Biochemist: The target is a class II aldolase/adducin family protein from Alicyclobacillaceae: MHAAVYRERASVGSVIHTHAPHATVFAVAHQPIPIVYEPLVRFGVTETIPVVPWAPRGSDASVNGIIDIVKGHPGVSAVLLANHGVLMFSRSPVEAVQLLATLDEAAELILNARLIGGEKPLPNEAFGQIEQRMREFAGAEK

The starting design is a 65-residue minibinder: MRYSARVFDDDGLRILEVRASDGPRSAELDWLLAPDDDLEEMLVVVRRAARRAVDASLSDFRRNR

Where do they meet?

Structural biologist: The binder's third strand pairs with the target's strand from Gly13 to Thr18. Its first two strands face the target's Ala3, Tyr6 and Arg7, and its helix lies against the target's Pro93 and Val97. All structures and binding effects here are predicted, not measured. Each design is compared with the best so far, the baseline.

Biochemist: What comes of changing the binder's serine 26 to aspartate and tryptophan 31 to phenylalanine?

Structural biologist: On the third strand, Ser26 makes a backbone hydrogen bond with the target's Thr18, and Trp31 rests on its Pro93. Computed binding holds steady. Both contacts survive, so a smaller ring seems sufficient to cover the proline.

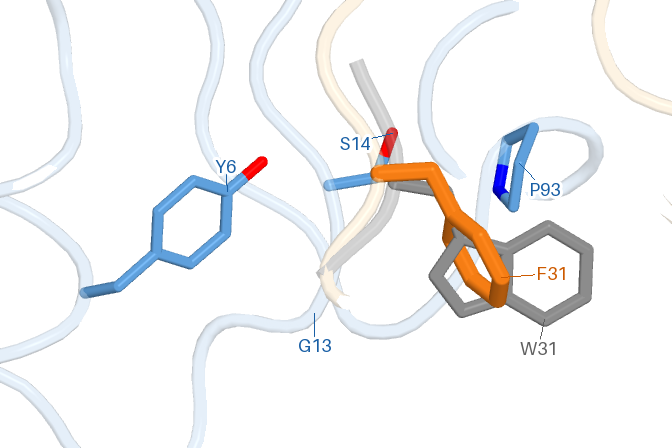
Tryptophan 31 to phenylalanine near the target's Gly13 and Pro93, with the old side chain gray, the new one orange and target residues blue. In every panel, a dashed line is a polar contact in that particular model; the text goes by what most predictions agree on, which may be fewer bonds.

Biochemist: And leucine 29 to glutamine with aspartate 30 to leucine?

Structural biologist: Leu29 packs against the target's Ile16 and Pro93, while Asp30 touches its Tyr6 and makes backbone hydrogen bonds with Ser14 and Val15. Computed binding goes down, and the binder has no reliable placement. A polar group in a greasy site could be responsible, as could the lost carboxylate.

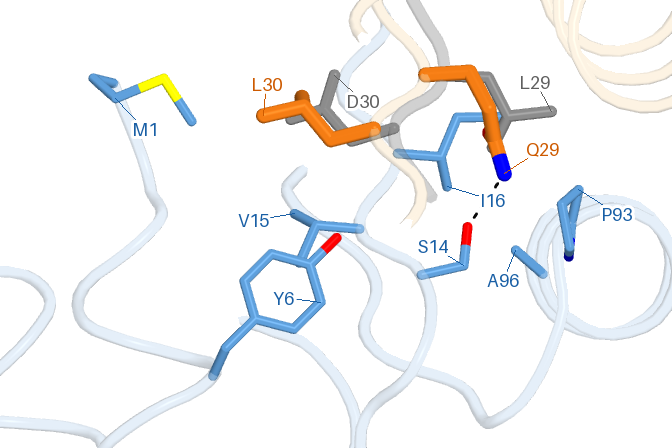
Leucine 29 to glutamine and aspartate 30 to leucine, with the target's Tyr6, Ile16 and Pro93.

Biochemist: How about aspartate 60 to serine?

Structural biologist: Asp60, on the binder's helix, only grazes the target's Pro21. Computed binding is essentially unchanged. Serine brushes the target's Pro21, His22 and Asp104, probably too lightly to matter.

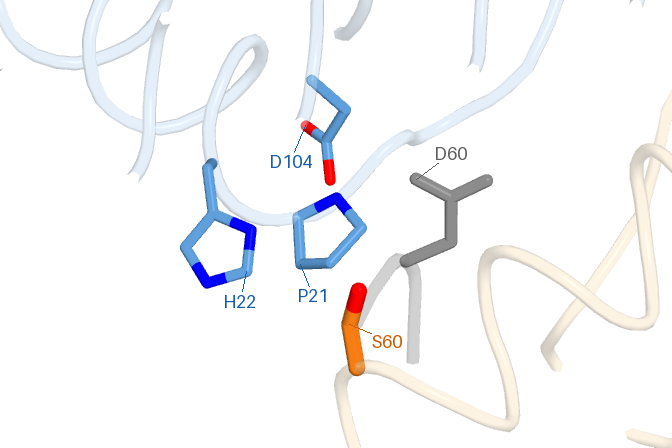
Aspartate 60 to serine by the target's Pro21, His22 and Asp104, with the old binder laid onto the new pose.

Biochemist: What does alanine 27 to leucine do?

Structural biologist: Ala27, on the pairing strand, has faint contact with the target's His17 and Thr18. Computed binding stays level. Leucine reaches the target's Ile16, but that added packing brings no evident benefit.

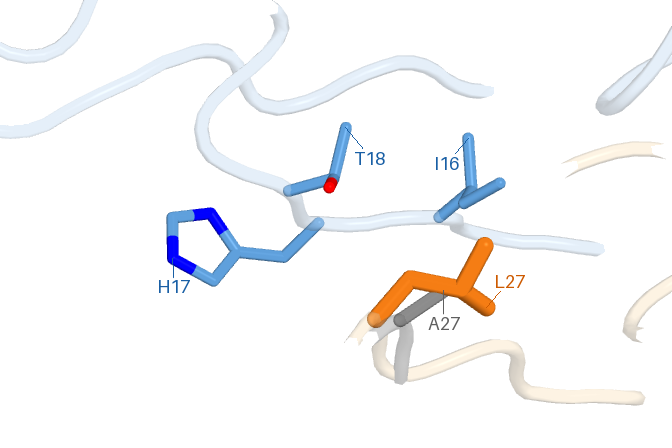
Alanine 27 to leucine beside the target's Ile16, His17 and Thr18.

Biochemist: And aspartate 10 to leucine?

Structural biologist: Asp10, on the first strand, sits against the target's Ala3 and holds its Arg7 through a salt bridge and a backbone hydrogen bond. There is no real shift in computed binding. Leucine keeps only the Ala3 contact, suggesting that this charge pair is dispensable.

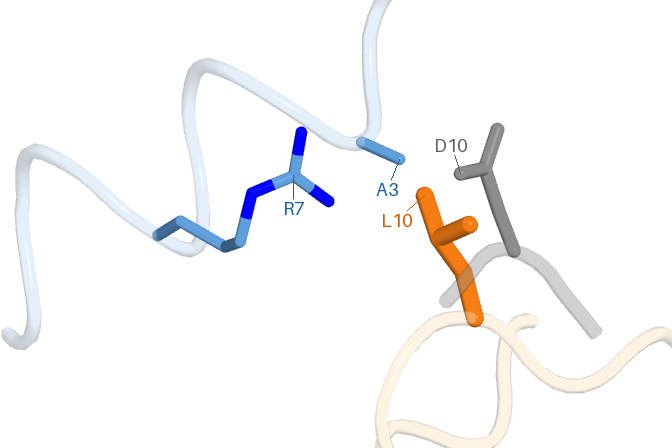
Aspartate 10 to leucine with the target's Ala3 and Arg7.

Biochemist: What about aspartate 30 to glutamate together with alanine 49 to glutamate?

Structural biologist: Asp30 lies against the target's Tyr6 while pairing with its strand, and Ala49, on the helix, touches its Pro93. Computed binding goes up sharply, making this the baseline. Glu30 keeps the backbone bonds and hydrogen-bonds to the target's His2 and Tyr6, presumably thanks to its extra carbon of reach. Glu49 packs against the target's Pro93 and Val94. Either substitution, or both, could account for the gain.

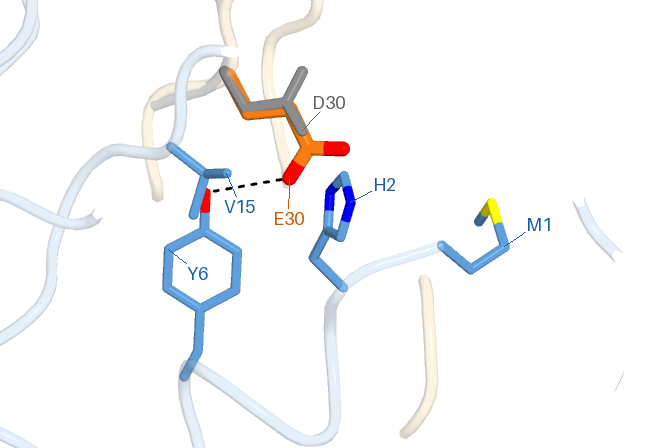
Aspartate 30 to glutamate among the target's His2, Tyr6 and Val15.

Biochemist: With both glutamates carried forward, how does leucine 13 to phenylalanine fare?

Structural biologist: Leu13, on the second strand, contacts the target's Ala3, Tyr6 and Arg7. Computed binding hardly moves. Phenylalanine meets the same residues, so its ring apparently offers nothing beyond leucine.

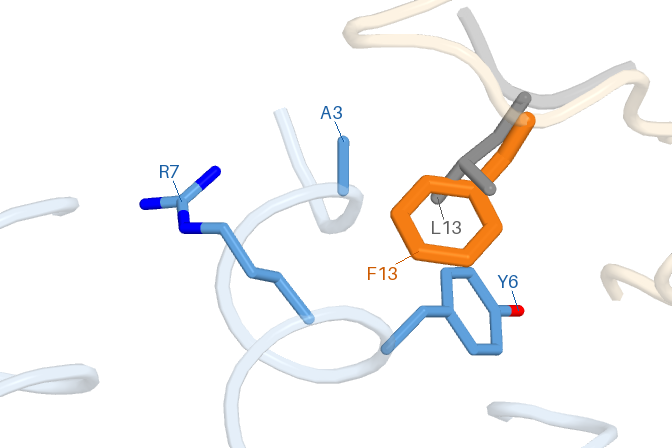
Leucine 13 to phenylalanine against the target's Ala3, Tyr6 and Arg7.

Biochemist: And serine 26 to alanine with arginine 52 to glutamine?

Structural biologist: Ser26 has its backbone bond with the target's Thr18, and Arg52, on the helix, skims its Val97. Computed binding goes down. Both contacts persist, so they don't explain the drop. Elsewhere, the binder's Asp11 loses a salt bridge to the target's Arg7, though Asp10 regains a backbone bond there.

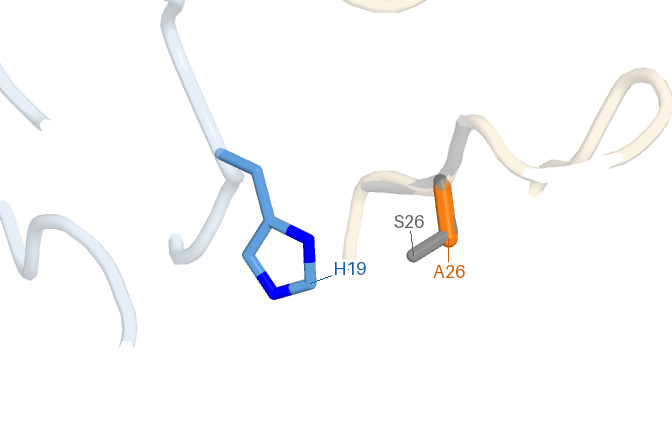
Serine 26 to alanine near the target's His19.

Biochemist: What happens with leucine 29 to tyrosine and glutamate 30 to leucine?

Structural biologist: Leu29 sits between the target's Ile16 and Pro93, and Glu30 hydrogen-bonds to its His2 and Tyr6. Computed binding goes down steeply, with no trustworthy pose. Tyrosine may be too bulky at 29, and a leucine side chain at 30 cannot make those hydrogen bonds. The two effects can't be separated here.

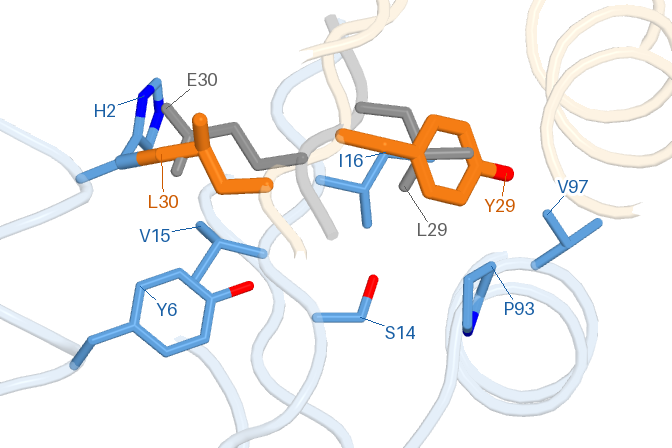
Leucine 29 to tyrosine and glutamate 30 to leucine, with the target's His2, Tyr6, Ile16 and Pro93.

Biochemist: How about aspartate 11 to serine with leucine 13 to phenylalanine?

Structural biologist: Asp11, in a loop, holds the target's Arg7 by packing, a backbone bond and a salt bridge. Leu13 touches the target's Ala3, Tyr6 and Arg7. Computed binding is much the same. Serine makes only glancing contact, and phenylalanine keeps Tyr6 and Arg7. Again a salt bridge to this arginine looks expendable, perhaps because water competes for it.

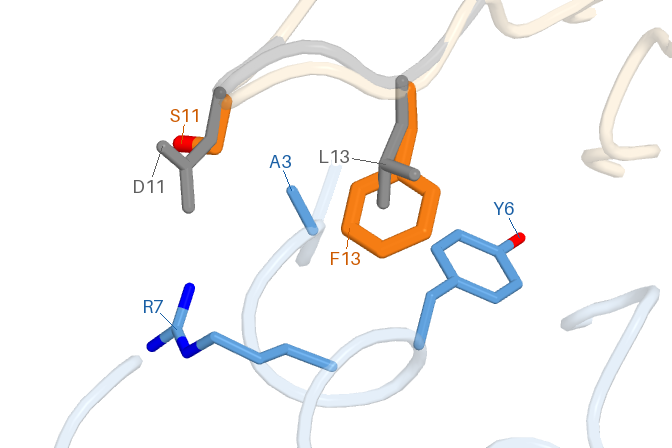
Aspartate 11 to serine and leucine 13 to phenylalanine, by the target's Ala3, Tyr6 and Arg7.

Biochemist: And glycine 12 to asparagine with arginine 48 to phenylalanine?

Structural biologist: Gly12, in that loop, scarcely reaches the target's Arg7, and Arg48, on the helix, just brushes its Val94. Down goes computed binding, by a wide margin, leaving the pose uncertain. Such light contacts don't explain it. The loop may need glycine's flexibility, or the helix may suffer from swapping a charge for an oily ring.

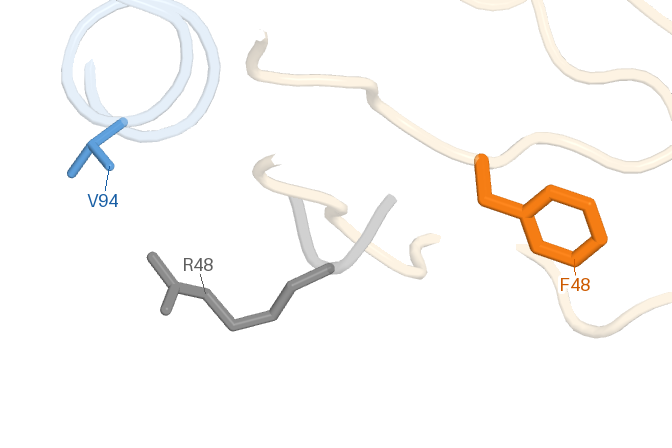
Arginine 48 to phenylalanine near the target's Val94, with the variant laid onto the earlier design's pose.

Biochemist: What does serine 57 to valine do?

Structural biologist: Ser57, farther along the helix, is only just in contact with the target's Pro21. Computed binding goes up, and this becomes the baseline. Valine packs against the target's Ala20 and Pro21, and the binder's Ala53 settles back onto the target's Val97. A small hydrophobic side chain likely suits this nonpolar patch better than a hydroxyl.

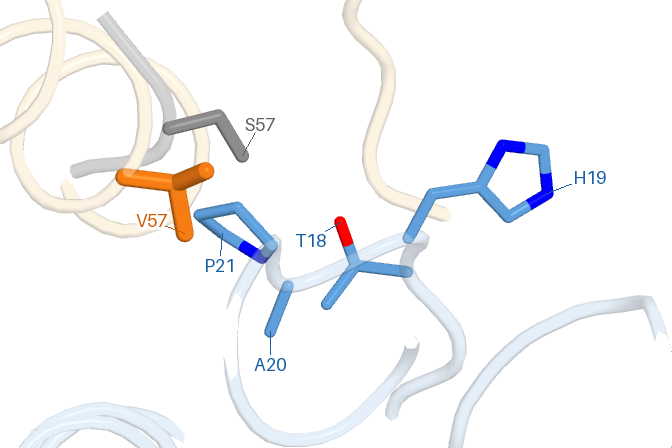
Serine 57 to valine beside the target's Ala20 and Pro21.

Biochemist: Keeping Val57, what about aspartate 10 to alanine with leucine 29 to tyrosine?

Structural biologist: Asp10 now touches the target's Ala3 and hydrogen-bonds to the backbone of its Met1. Leu29 still meets the target's Ile16 and Pro93. Computed binding goes down a long way, and no dependable pose emerges. Position 10 tolerates leucine, and both designs with Tyr29 fare poorly, so crowding at 29 is the likelier cause, though it is never changed alone.

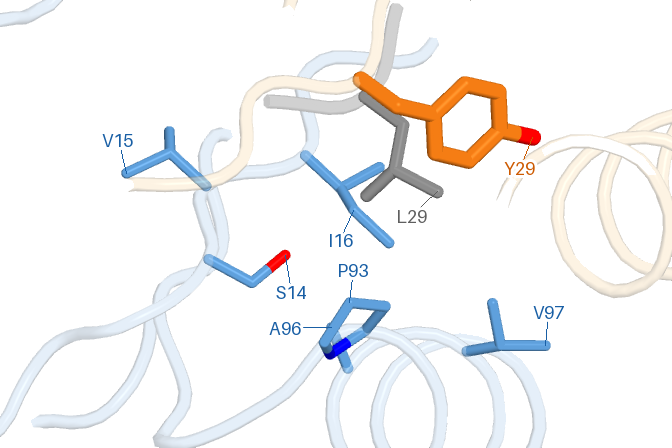
Leucine 29 to tyrosine among the target's Ile16, Pro93 and Val97.

Biochemist: And tryptophan 31 to tyrosine?

Structural biologist: Trp31 leans on the target's Pro93. Computed binding goes up, so tyrosine joins the baseline. It keeps that contact, while the binder's Glu30 gains packing on the target's Val15, Ile15 returns to the target's Ala3, and Asp10 recovers its salt bridge to Arg7. A smaller ring may seat the strands better, but phenylalanine brings no gain in its paired design, so size alone is a doubtful explanation.

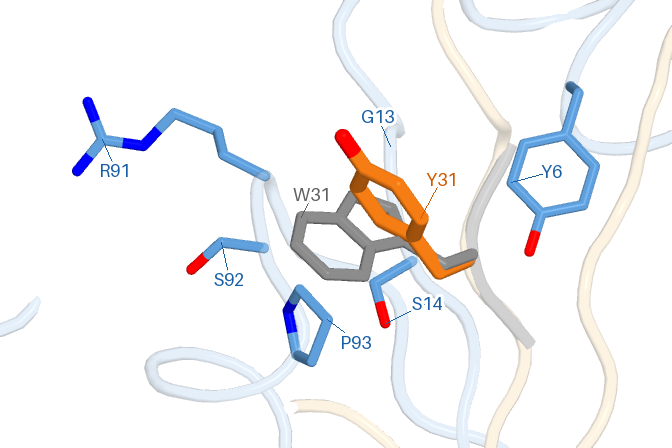
Tryptophan 31 to tyrosine near the target's Gly13, Ser92 and Pro93.

Biochemist: How does phenylalanine 61 to tryptophan fare?

Structural biologist: Phe61, near the helix's end, has no lasting contact with the target. Computed binding is about level. Tryptophan finds no steady partner either, which probably explains the indifference, although neighboring binder residues pick up contacts.

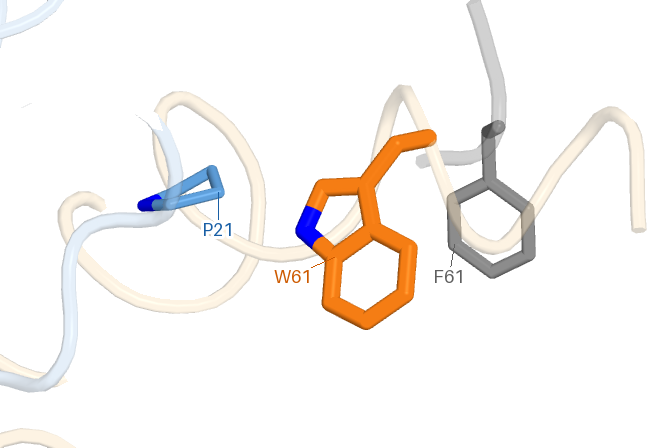
Phenylalanine 61 to tryptophan, with the target's Pro21.

Biochemist: What about leucine 32 to asparagine?

Structural biologist: Leu32, on the pairing strand, packs against the target's Tyr6 and Gly13 and bonds backbone to backbone with that glycine. The effect on computed binding is negligible. Asparagine loses the packing on Gly13 but keeps the rest, suggesting that the main chain matters more here than a greasy side chain.

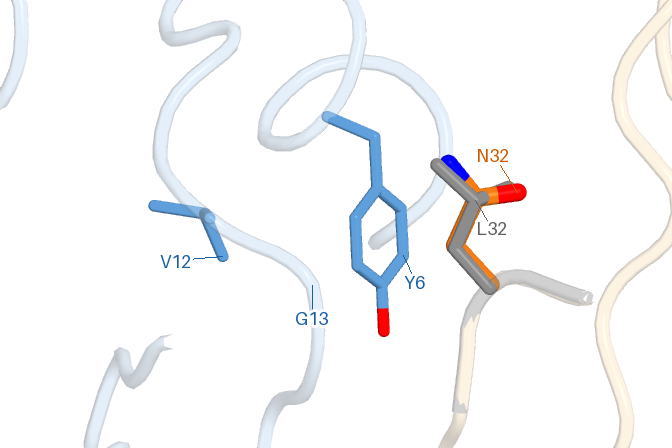
Leucine 32 to asparagine by the target's Tyr6, Val12 and Gly13.

Biochemist: And alanine 53 to glutamate?

Structural biologist: Ala53, on the helix, rests against the target's Val97. Computed binding goes down heavily, and the binder's position becomes uncertain. A long, charged side chain probably cannot fit where a methyl group meets a hydrophobic surface.

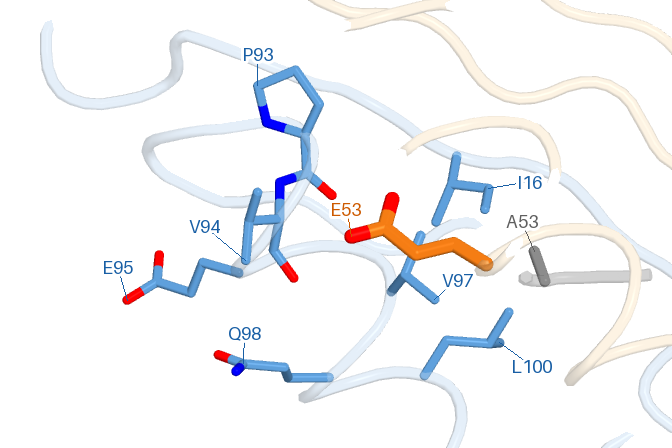
Alanine 53 to glutamate near the target's Ile16, Val97 and Leu100, with the variant laid onto the earlier design's pose.

Biochemist: Which design comes out best overall?

Structural biologist: The one carrying Glu30, Tyr31, Glu49 and Val57. Its computed binding is far above the start's, and its interface is confidently predicted. Its sequence is: MRYSARVFDDDGLRILEVRASDGPRSAELEYLLAPDDDLEEMLVVVRREARRAVDAVLSDFRRNR

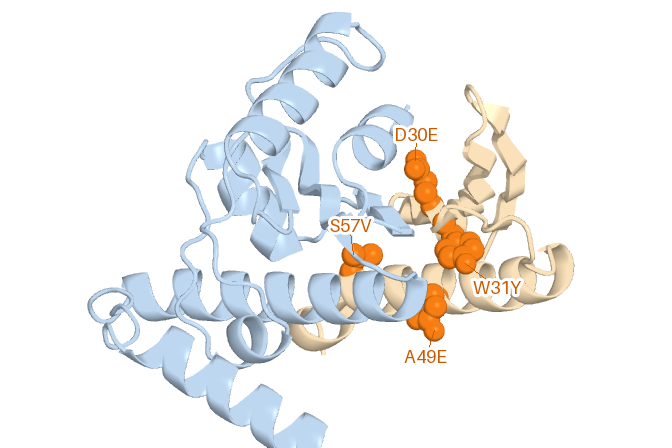
The final complex, with the target pale blue, the binder pale orange and side chains that differ from the start as orange spheres.

Biochemist: So what does this target want from a binder?

Structural biologist: The predictions favor a strand whose positions 26, 28, 30 and 32 make backbone bonds along the target's Gly13 to Thr18. On it, they favor leucine at 29 against the target's Ile16 and Pro93, glutamate at 30 reaching His2 and Tyr6, and tyrosine at 31 over Pro93.

On the binder's helix, they favor glutamate at 49 by the target's Pro93 and Val94, though its benefit is seen only alongside Glu30. They also favor a small nonpolar residue at 53 against Val97, and valine at 57 against Ala20 and Pro21.

Individual salt bridges to the target's Arg7 seem optional, and extra bulk at binder positions 13, 27 and 61 adds little. The predictions argue against glutamate at 53 and, less certainly because the substitutions come in pairs, against glutamine or tyrosine at 29, leucine at 30, Asn12 with Phe48, and Ala26 with Gln52.